Interviewer: What is the target, and where is the site?

Designer: It is a cold-shock protein from Alphaproteobacteria. The site is a face of strands and neighbouring loops, mixing aromatic and charged side chains.

Interviewer: The target sequence is: MALGTVKWFSTTKGYGFIRPDEGARDIFVHITALRRSGLAGLVEGERVEFELTQDSEGKASATSLRLLASAPQDKGAPDPSGD

The starting binder, an antibody Fv, is: VH: EVQLQQSGTVLARPGASVKMSCEASGYTFTGYFIHWVKQRPGQGLEWIGAIIPEYGLTSYIQKFKGKAKLTAVTSTTSVYMELSSLTNEDSAVYYCTLNFFGNGSIYWGQGTLVTVSA VL: EIVLTQSPVTLSVTPGDSVSLSCRASRDISDDLHWFQQTSHESPRLLIKYASTLESGIPSRFSGSGSGTDFTLSINSVETEDFGMYFCQQSAGPDYTFGGGTKLEIK

Structure prediction before any mutation:
Amino acid sequence: MALGTVKWFSTTKGYGFIRPDEGARDIFVHITALRRSGLAGLVEGERVEFELTQDSEGKASATSLRLLASAPQDKGAPDPSGD
Amino acid sequence: EVQLQQSGTVLARPGASVKMSCEASGYTFTGYFIHWVKQRPGQGLEWIGAIIPEYGLTSYIQKFKGKAKLTAVTSTTSVYMELSSLTNEDSAVYYCTLNFFGNGSIYWGQGTLVTVSA
Amino acid sequence: EIVLTQSPVTLSVTPGDSVSLSCRASRDISDDLHWFQQTSHESPRLLIKYASTLESGIPSRFSGSGSGTDFTLSINSVETEDFGMYFCQQSAGPDYTFGGGTKLEIK
């Protein structure tokens, strides 16, 4: 699983890109992969975890996407900023 | 070697339409965009839009919506751009580019010169 | 729309000089900035991708730097084949834009 930040996504165009934390290349996201992950869309700046799919031809795309949130510290768990 | 072959020079009258082609070859990559770029004589580069042939998905800048139409033939590596309602402002060299996902490499065609005159 | 402003408009140098070309973005575009060269009446070719990554087959005298809004293309010891136009291009949003270009010409 890889981590990244949503670069942009357009439901009208049906695709977008994620800027991965590692590497300098754009990761393609098709709207179908979003919907199969239970997501209606992505917003610029959102943090995501995803499975990087790269075929032998060099195509890099994201599947199995999950939005990341700040670790809520409602009880017993410290704010992760202290790590 | 990656090659993009574009169709030949077009001489057109105002109000007509032109359809030009871009054929990509010499590669095994499957994840790419074809982008289209306009360059008027002695001027800079202007991005028109893109098509992802695998999905038939298109994107245009607002200026070219309704002016340009991008299509692809799914059984070949050919894409087309049609320009409609031609004016003198459409006289330019039009380039197609092959933009690969993942590695970020970009390859340019040789350009198609379009000249619009009465 | 993301506006890219290139400077200078024209740069006159002698072969062997080292030069820097500037591209400034109207907003933060991270490293989504690419540099192209267009010599004579040829098609542009990619030099630098993602601000600082040299494209395969491009001489190492070319380098790129910057992030956010300010980007630089450097040519260390200009050669005669380097004269021509240089364009920056951003891919940060769904609508790509180019800078106006810098003409590198022989003094």

How should I read the results?

Designer: Every structure and outcome here is computed, and none has been checked by experiment. Numbering runs sequentially along each chain. H: and L: mark the binder's heavy and light chains, and unprefixed residues are the target's. Each step is compared with the current lead, initially the starting design.

Interviewer: What does L:p.Ser91Asp + L:p.Gly93Leu do?

Designer: Predicted binding is much weaker. In CDR-L3, L:Ser91 makes a backbone hydrogen bond to Lys7, and L:Gly93 grazes Trp8. The variant has no reliable pose, so crowding of this loop is only a guess.

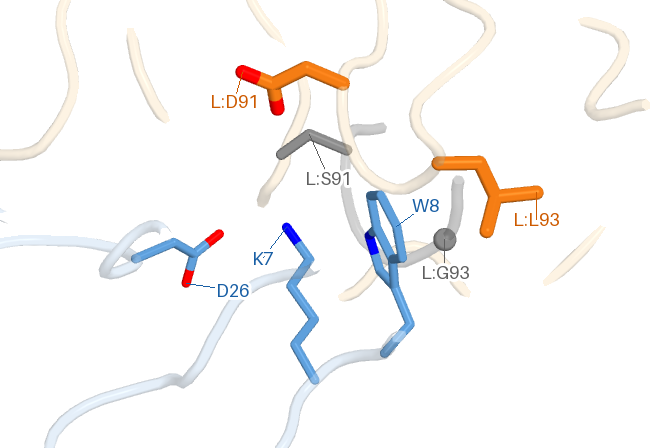
L:p.Ser91Asp + L:p.Gly93Leu near Lys7, Trp8 and Asp26, with old side chains gray, new ones orange and target residues blue. These views use one predicted model apiece and draw its polar contacts as dashes; some don't hold up in repeat predictions, and the text doesn't count them.

Interviewer: And H:p.Tyr55Arg + H:p.Ser59Asn, in CDR-H2?

Designer: Predicted binding is sharply reduced. H:Tyr55 rests against Phe28 and His30, while H:Ser59 touches and hydrogen-bonds to Lys13. Arginine may be a poor substitute for that ring, but the variant cannot be placed with confidence.

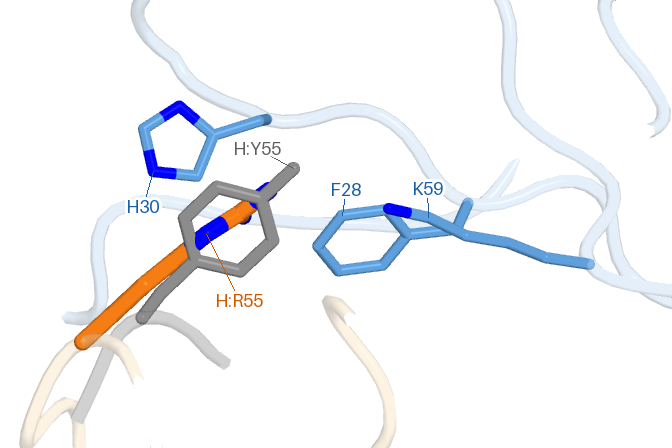
H:p.Tyr55Arg overlaid on the earlier pose, with Phe28, His30 and Lys59.

Interviewer: What about H:p.Gly31Glu + H:p.Tyr55His?

Designer: Predicted binding is essentially unchanged. Histidine keeps the ring contacts with Phe28 and His30 and hydrogen-bonds to the latter. In CDR-H1, where glycine only brushes Lys59, H:Glu31 lies against it and forms a backbone hydrogen bond, but sits near the like-charged Asp55. Nearby hydrogen bonds appear while some packing on Tyr15 and Phe17 goes, so gains and losses may cancel. The starting design stays.

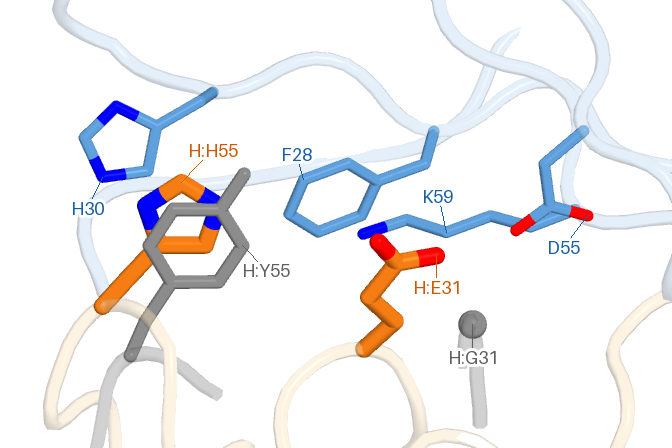
H:p.Gly31Glu + H:p.Tyr55His with Phe28, His30, Asp55 and Lys59.

Interviewer: How does H:p.Thr30Asp + L:p.Gly93Ile fare?

Designer: Predicted binding falls a long way, and no dependable pose emerges. H:Thr30 sits against Glu57, which could repel an aspartate. Isoleucine also replaces the flexible glycine beside Trp8, so either mutation could be responsible.

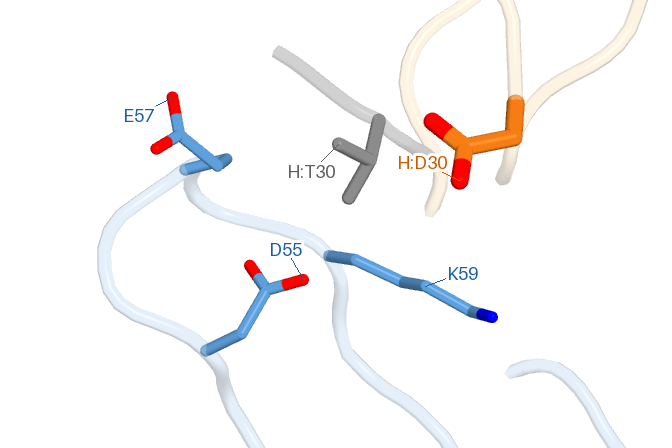
H:p.Thr30Asp overlaid on the earlier pose, with Asp55, Glu57 and Lys59.

Interviewer: Take H:p.Gly31Asp + H:p.Ile52His + L:p.Ile29Leu + L:p.Ala92Gly.

Designer: That gives far weaker predicted binding. H:Ile52 ordinarily nestles against Tyr15 and Phe28, where a polar histidine may fit badly. H:Gly31 and L:Ala92 only skim the target, and L:Ile29 has no regular contact. With the variant's placement uncertain, the cause stays open.

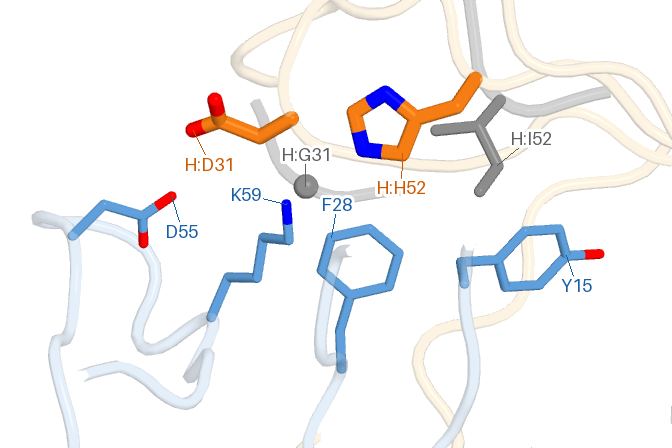
H:p.Gly31Asp + H:p.Ile52His with Tyr15, Phe28, Asp55 and Lys59.

Interviewer: What comes of H:p.Thr30Gly + H:p.Gly31Arg + L:p.Ser91Arg + L:p.Gly93Met?

Designer: Predicted binding is greatly reduced, without a trustworthy pose. The threonine touching Glu57 goes, and arginines arrive at positions facing Lys59 and Lys7, where repulsion is plausible. L:Gly93 gains bulk too. The starting design remains the current lead.

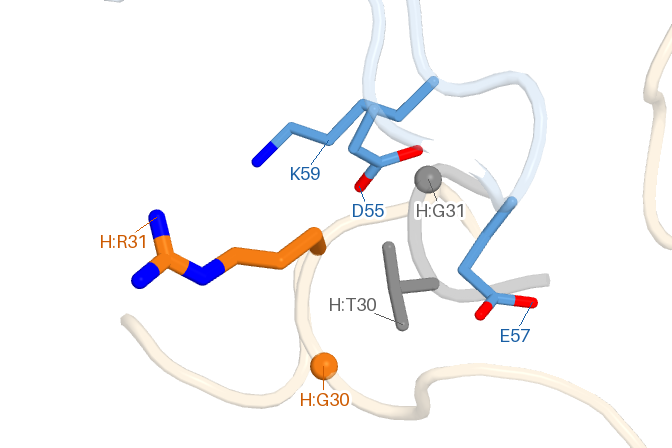
H:p.Thr30Gly + H:p.Gly31Arg overlaid on the earlier pose, with Asp55, Glu57 and Lys59.

Interviewer: And H:p.Gly31Trp + L:p.Ala92Arg?

Designer: Predicted binding is stronger, and this becomes the current lead. Both positions start with only glancing contacts. H:Trp31 now lies against Phe28 and Lys59 and hydrogen-bonds to the Ala60 backbone. L:Arg92 runs along Lys7 and forms a salt bridge with Glu44, despite having Arg19 nearby. In CDR-H3, H:Phe101 trades Lys59 for Phe17, while H:Ser59 loses its hydrogen bond to Lys13. The larger side chains probably engage unused surface, though their contributions cannot be separated.

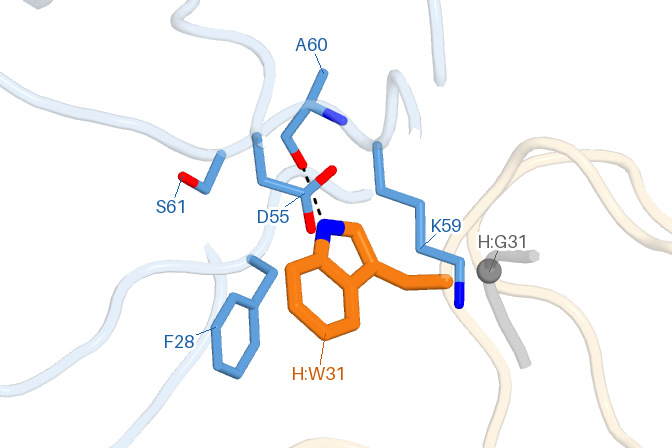
H:p.Gly31Trp with Phe28, Lys59 and Ala60, the old binder overlaid on the new pose.

Interviewer: What happens with H:p.Asn99Gln + L:p.Tyr50Trp?

Designer: Predicted binding is improved, and both mutations carry forward. In CDR-L2, L:Trp50 leans on Arg25 as the tyrosine does, and its broader ring may suit arginine's flat, charged end better. H:99, in CDR-H3, makes no lasting target contact either way, so any effect there is presumably indirect.

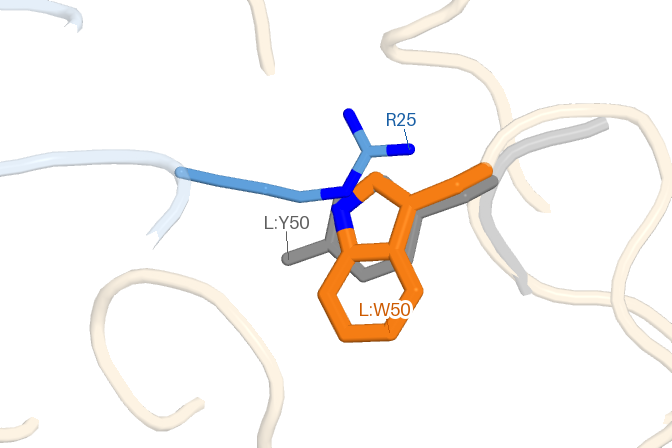
L:p.Tyr50Trp beside Arg25.

Interviewer: How about H:p.Phe33Met + H:p.Asn103Asp + L:p.Glu55Gln + L:p.Asp95Glu?

Designer: The set makes predicted binding stronger and joins the current lead. H:Met33, in CDR-H1, keeps phenylalanine's contact with Tyr15 but gives up Phe17. H:103 loses its faint touch on Ala24 and Arg25, L:55 stays off the target, and L:Glu95 just reaches Lys13. Flexible methionine might fit more easily, but these contacts do not really explain the gain.

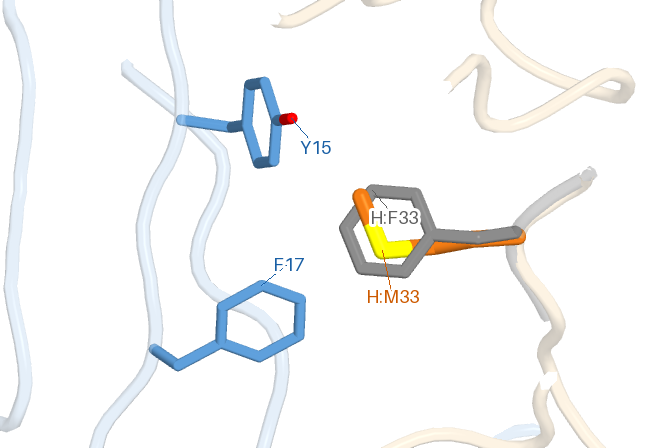
H:p.Phe33Met with Tyr15 and Phe17.

Interviewer: What does L:p.Ser30Tyr + L:p.Ser52Lys change?

Designer: Predicted binding is about the same, so neither is kept. These CDR-L1 and CDR-L2 positions lack steady target contact before and after. L:Arg92 loses a hydrogen bond that the current lead makes to the Lys7 backbone, apparently at little cost.

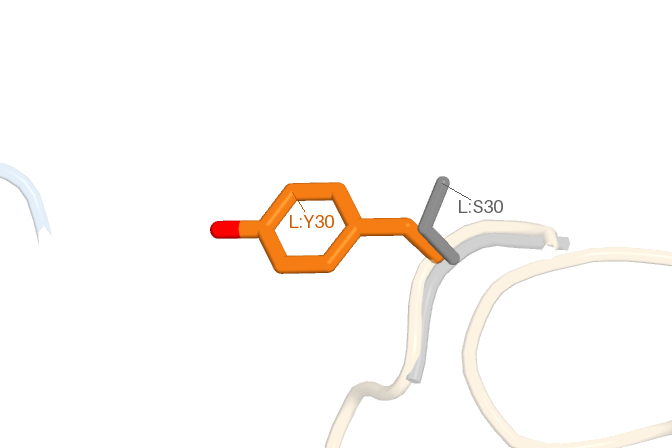
L:p.Ser30Tyr, with no target residue close enough to draw.

Interviewer: And L:p.Ile29Leu + L:p.Ser52Lys?

Designer: Again, predicted binding hardly moves. Neither the old nor the new side chains engage the target, which probably explains the tolerance. The current lead stays.

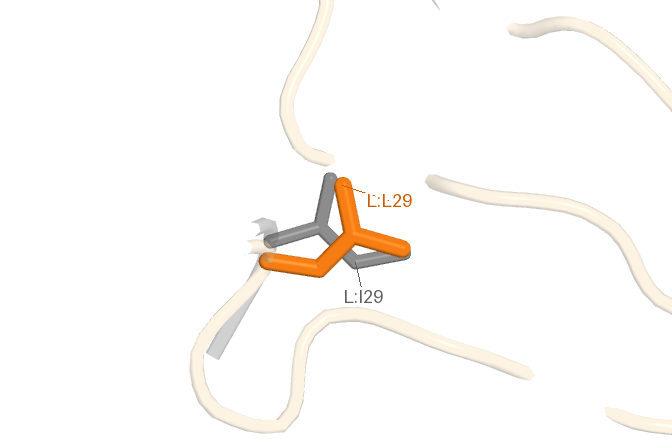
L:p.Ile29Leu, with no target residue near enough to show.

Interviewer: What is the result of H:p.Ile52Tyr + H:p.Ser59Glu?

Designer: Predicted binding is much weaker. H:Tyr52 keeps Phe28, leaves Tyr15, and reaches Phe17 and Lys59, hydrogen-bonding to the lysine. H:Glu59 adds a salt bridge with Lys13 and a hydrogen bond to Tyr15. However, H:Phe101 loses Phe17 and Phe28, and H:Trp31 loses its bond to Ala60. The new contacts seem to displace more valuable ones.

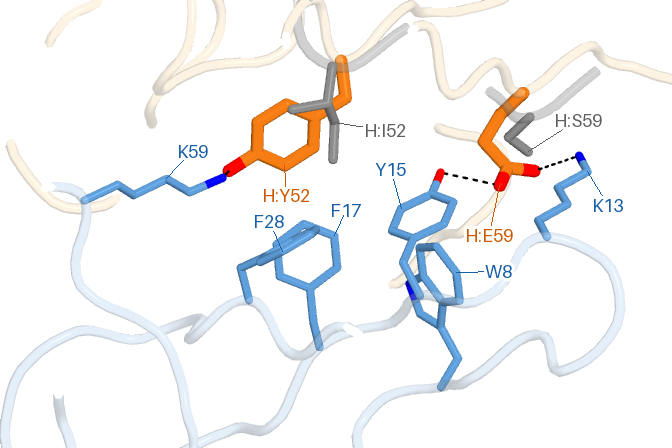
H:p.Ile52Tyr + H:p.Ser59Glu with Lys13, Tyr15, Phe17, Phe28 and Lys59.

Interviewer: Consider H:p.Thr28Trp + H:p.Ile52Val + H:p.Glu54Ser + L:p.Tyr96Trp.

Designer: Predicted binding drops steeply. Valine still meets Tyr15 and Phe28, but serine gives up H:Glu54's salt bridge with Lys59, and H:Leu57 comes off Phe28. H:Trp28 merely grazes Glu57 in place of Lys59, and L:96 loses its light touch on Trp8 and Phe17. The missing salt bridge is a plausible cause, though this step does not isolate it.

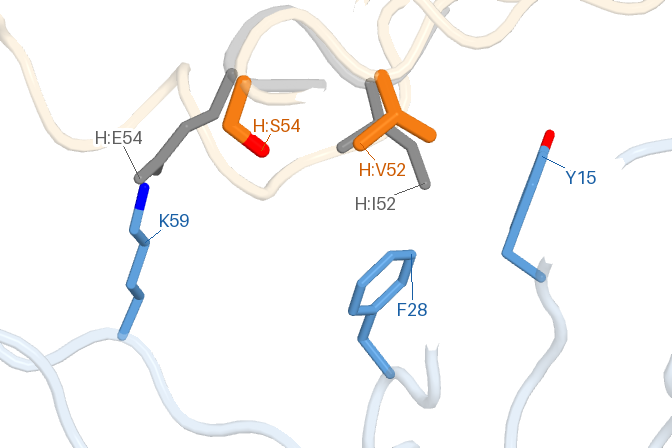
H:p.Ile52Val + H:p.Glu54Ser with Tyr15, Phe28 and Lys59, the old binder overlaid on the new pose.

Interviewer: What about restoring the starting residues with H:p.Met33Phe + L:p.Trp50Tyr?

Designer: Predicted binding is reduced. Phenylalanine regains Phe17 alongside Tyr15, and tyrosine still meets Arg25, so the contacts offer no clear reason. The result suggests that at least one of H:Met33 and L:Trp50 helps, and both stay.

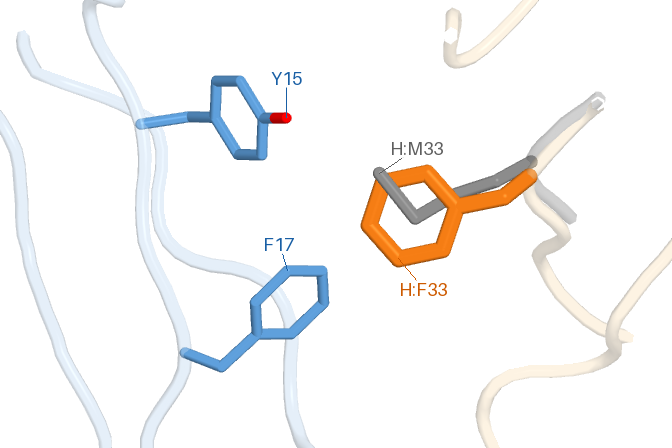
H:p.Met33Phe with Tyr15 and Phe17.

Interviewer: And H:p.Phe29Trp + H:p.Ile52Tyr?

Designer: The pair leaves predicted binding weaker. H:29 loses its slight contact with Glu57 and Lys59, and H:Tyr52 holds Phe28 but not Tyr15. Both variants with this tyrosine lose that Tyr15 contact, hinting that isoleucine fits better, although each carries another mutation.

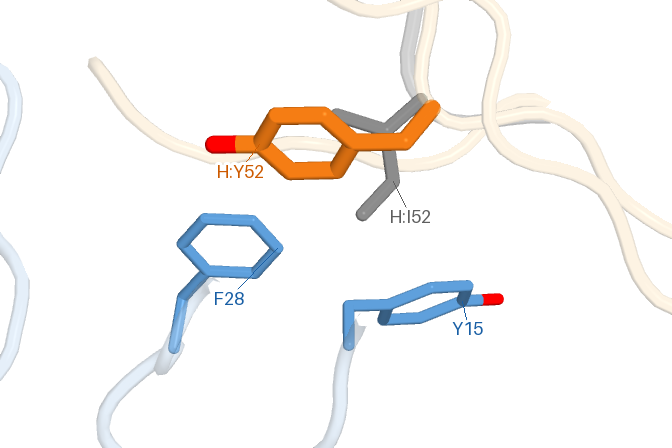
H:p.Ile52Tyr with Tyr15 and Phe28.

Interviewer: How does H:p.Met33Phe + L:p.Arg92Ala turn out?

Designer: Predicted binding is far weaker. Alanine only brushes Lys7 and Trp8, giving up arginine's Glu44 salt bridge and its packing and hydrogen bond at Lys7. H:Phe33 touches Tyr15 and Phe28, but the pose shifts, breaking the links from H:Trp31 to Ala60, H:Ile52 to Tyr15 and H:Glu54 to Lys59. The other H:Phe33 reversion costs less, so I infer that L:Arg92 helps anchor the binder.

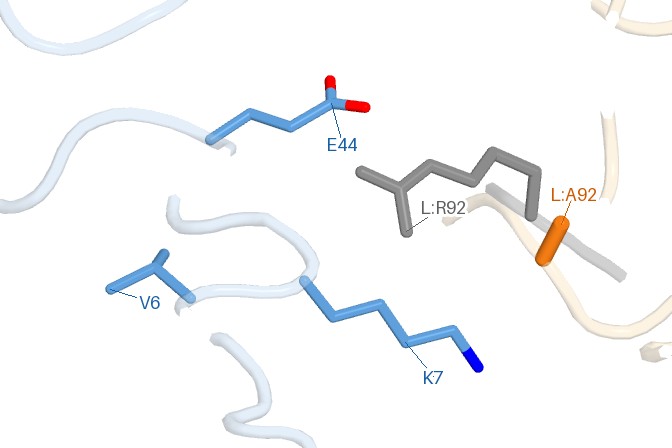
L:p.Arg92Ala with Val6, Lys7 and Glu44.

Interviewer: What does H:p.Phe101Leu + L:p.Ser91Phe give?

Designer: A large reduction in predicted binding, and no credible pose. H:Phe101 lies against Phe17 and Phe28, which leucine may cover less well. Phenylalanine at L:91 might also disturb the backbone hydrogen bond to Lys7.

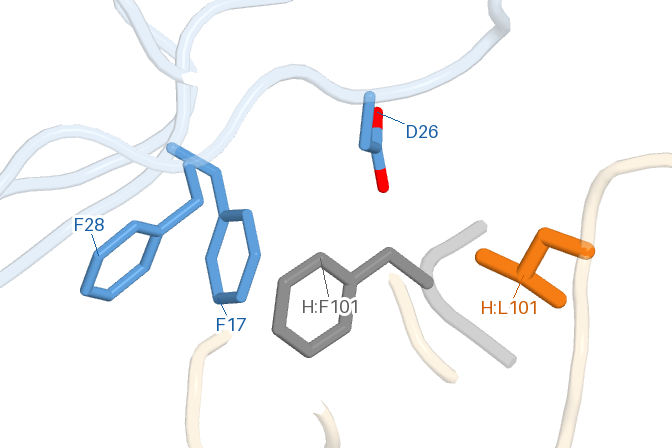
H:p.Phe101Leu overlaid on the earlier pose, with Phe17, Asp26 and Phe28.

Interviewer: And H:p.Tyr55Arg + L:p.Glu95Asp?

Designer: Predicted binding is much reduced, and the pose is unresolved. L:Glu95 only skims Lys13, and earlier designs hold a pose with aspartate there. Suspicion therefore falls on losing the ring against Phe28 and His30, especially as both H:Arg55 variants fare badly while the histidine variant holds level.

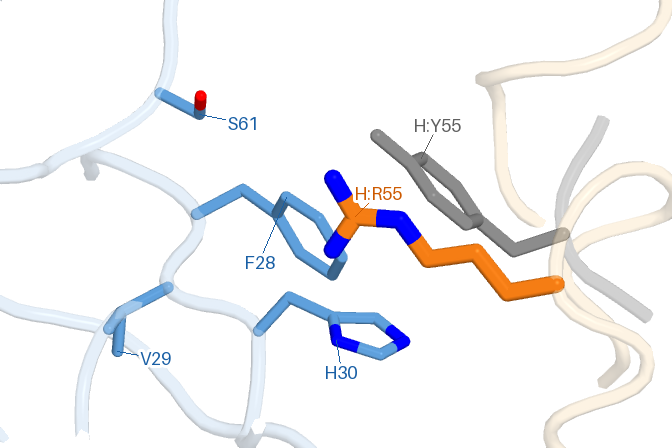
H:p.Tyr55Arg overlaid on the earlier pose, with Phe28, Val29 and His30.

Interviewer: Which design is best overall?

Designer: The one carrying H:p.Gly31Trp + H:p.Phe33Met + H:p.Asn99Gln + H:p.Asn103Asp + L:p.Tyr50Trp + L:p.Glu55Gln + L:p.Ala92Arg + L:p.Asp95Glu. Its predicted binding is far stronger than the starting design's, and its interface is modelled with confidence.

Its sequence is: VH: EVQLQQSGTVLARPGASVKMSCEASGYTFTWYMIHWVKQRPGQGLEWIGAIIPEYGLTSYIQKFKGKAKLTAVTSTTSVYMELSSLTNEDSAVYYCTLQFFGDGSIYWGQGTLVTVSA VL: EIVLTQSPVTLSVTPGDSVSLSCRASRDISDDLHWFQQTSHESPRLLIKWASTLQSGIPSRFSGSGSGTDFTLSINSVETEDFGMYFCQQSRGPEYTFGGGTKLEIK

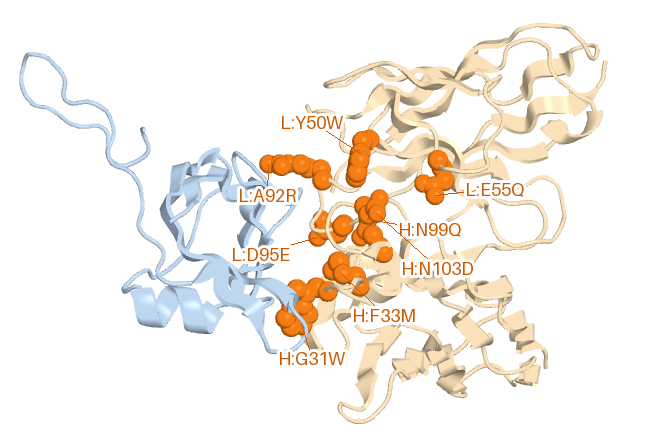
The whole final complex, target pale blue and binder pale orange, with side chains that differ from the start as orange spheres.

Interviewer: So what does this target want from a binder?

Designer: The predictions favor hydrophobic cover over its aromatic face: H:Met33 on Tyr15, H:Ile52 and H:Leu57 on Tyr15 and Phe28, H:Phe101 on Phe17 and Phe28, and L:Pro94 on Trp8. They also favor a ring at H:55 against Phe28 and His30, and tryptophans at H:31 by Lys59 and Ala60 and at L:50 on Arg25.

Around that face, they favor complementary charges: L:Arg92 and L:Arg27 for Glu44, H:Glu54 for Lys59, L:Asp31 for Arg25, and L:Asp32 for Arg19 and Arg25.

They argue against arginine at H:55, rings at H:52, and replacing the small L:Ser91 and L:Gly93. Each warning comes from combined mutations, so none is pinned to a single position. Extra contacts also seem a poor bargain when they displace the existing aromatic packing.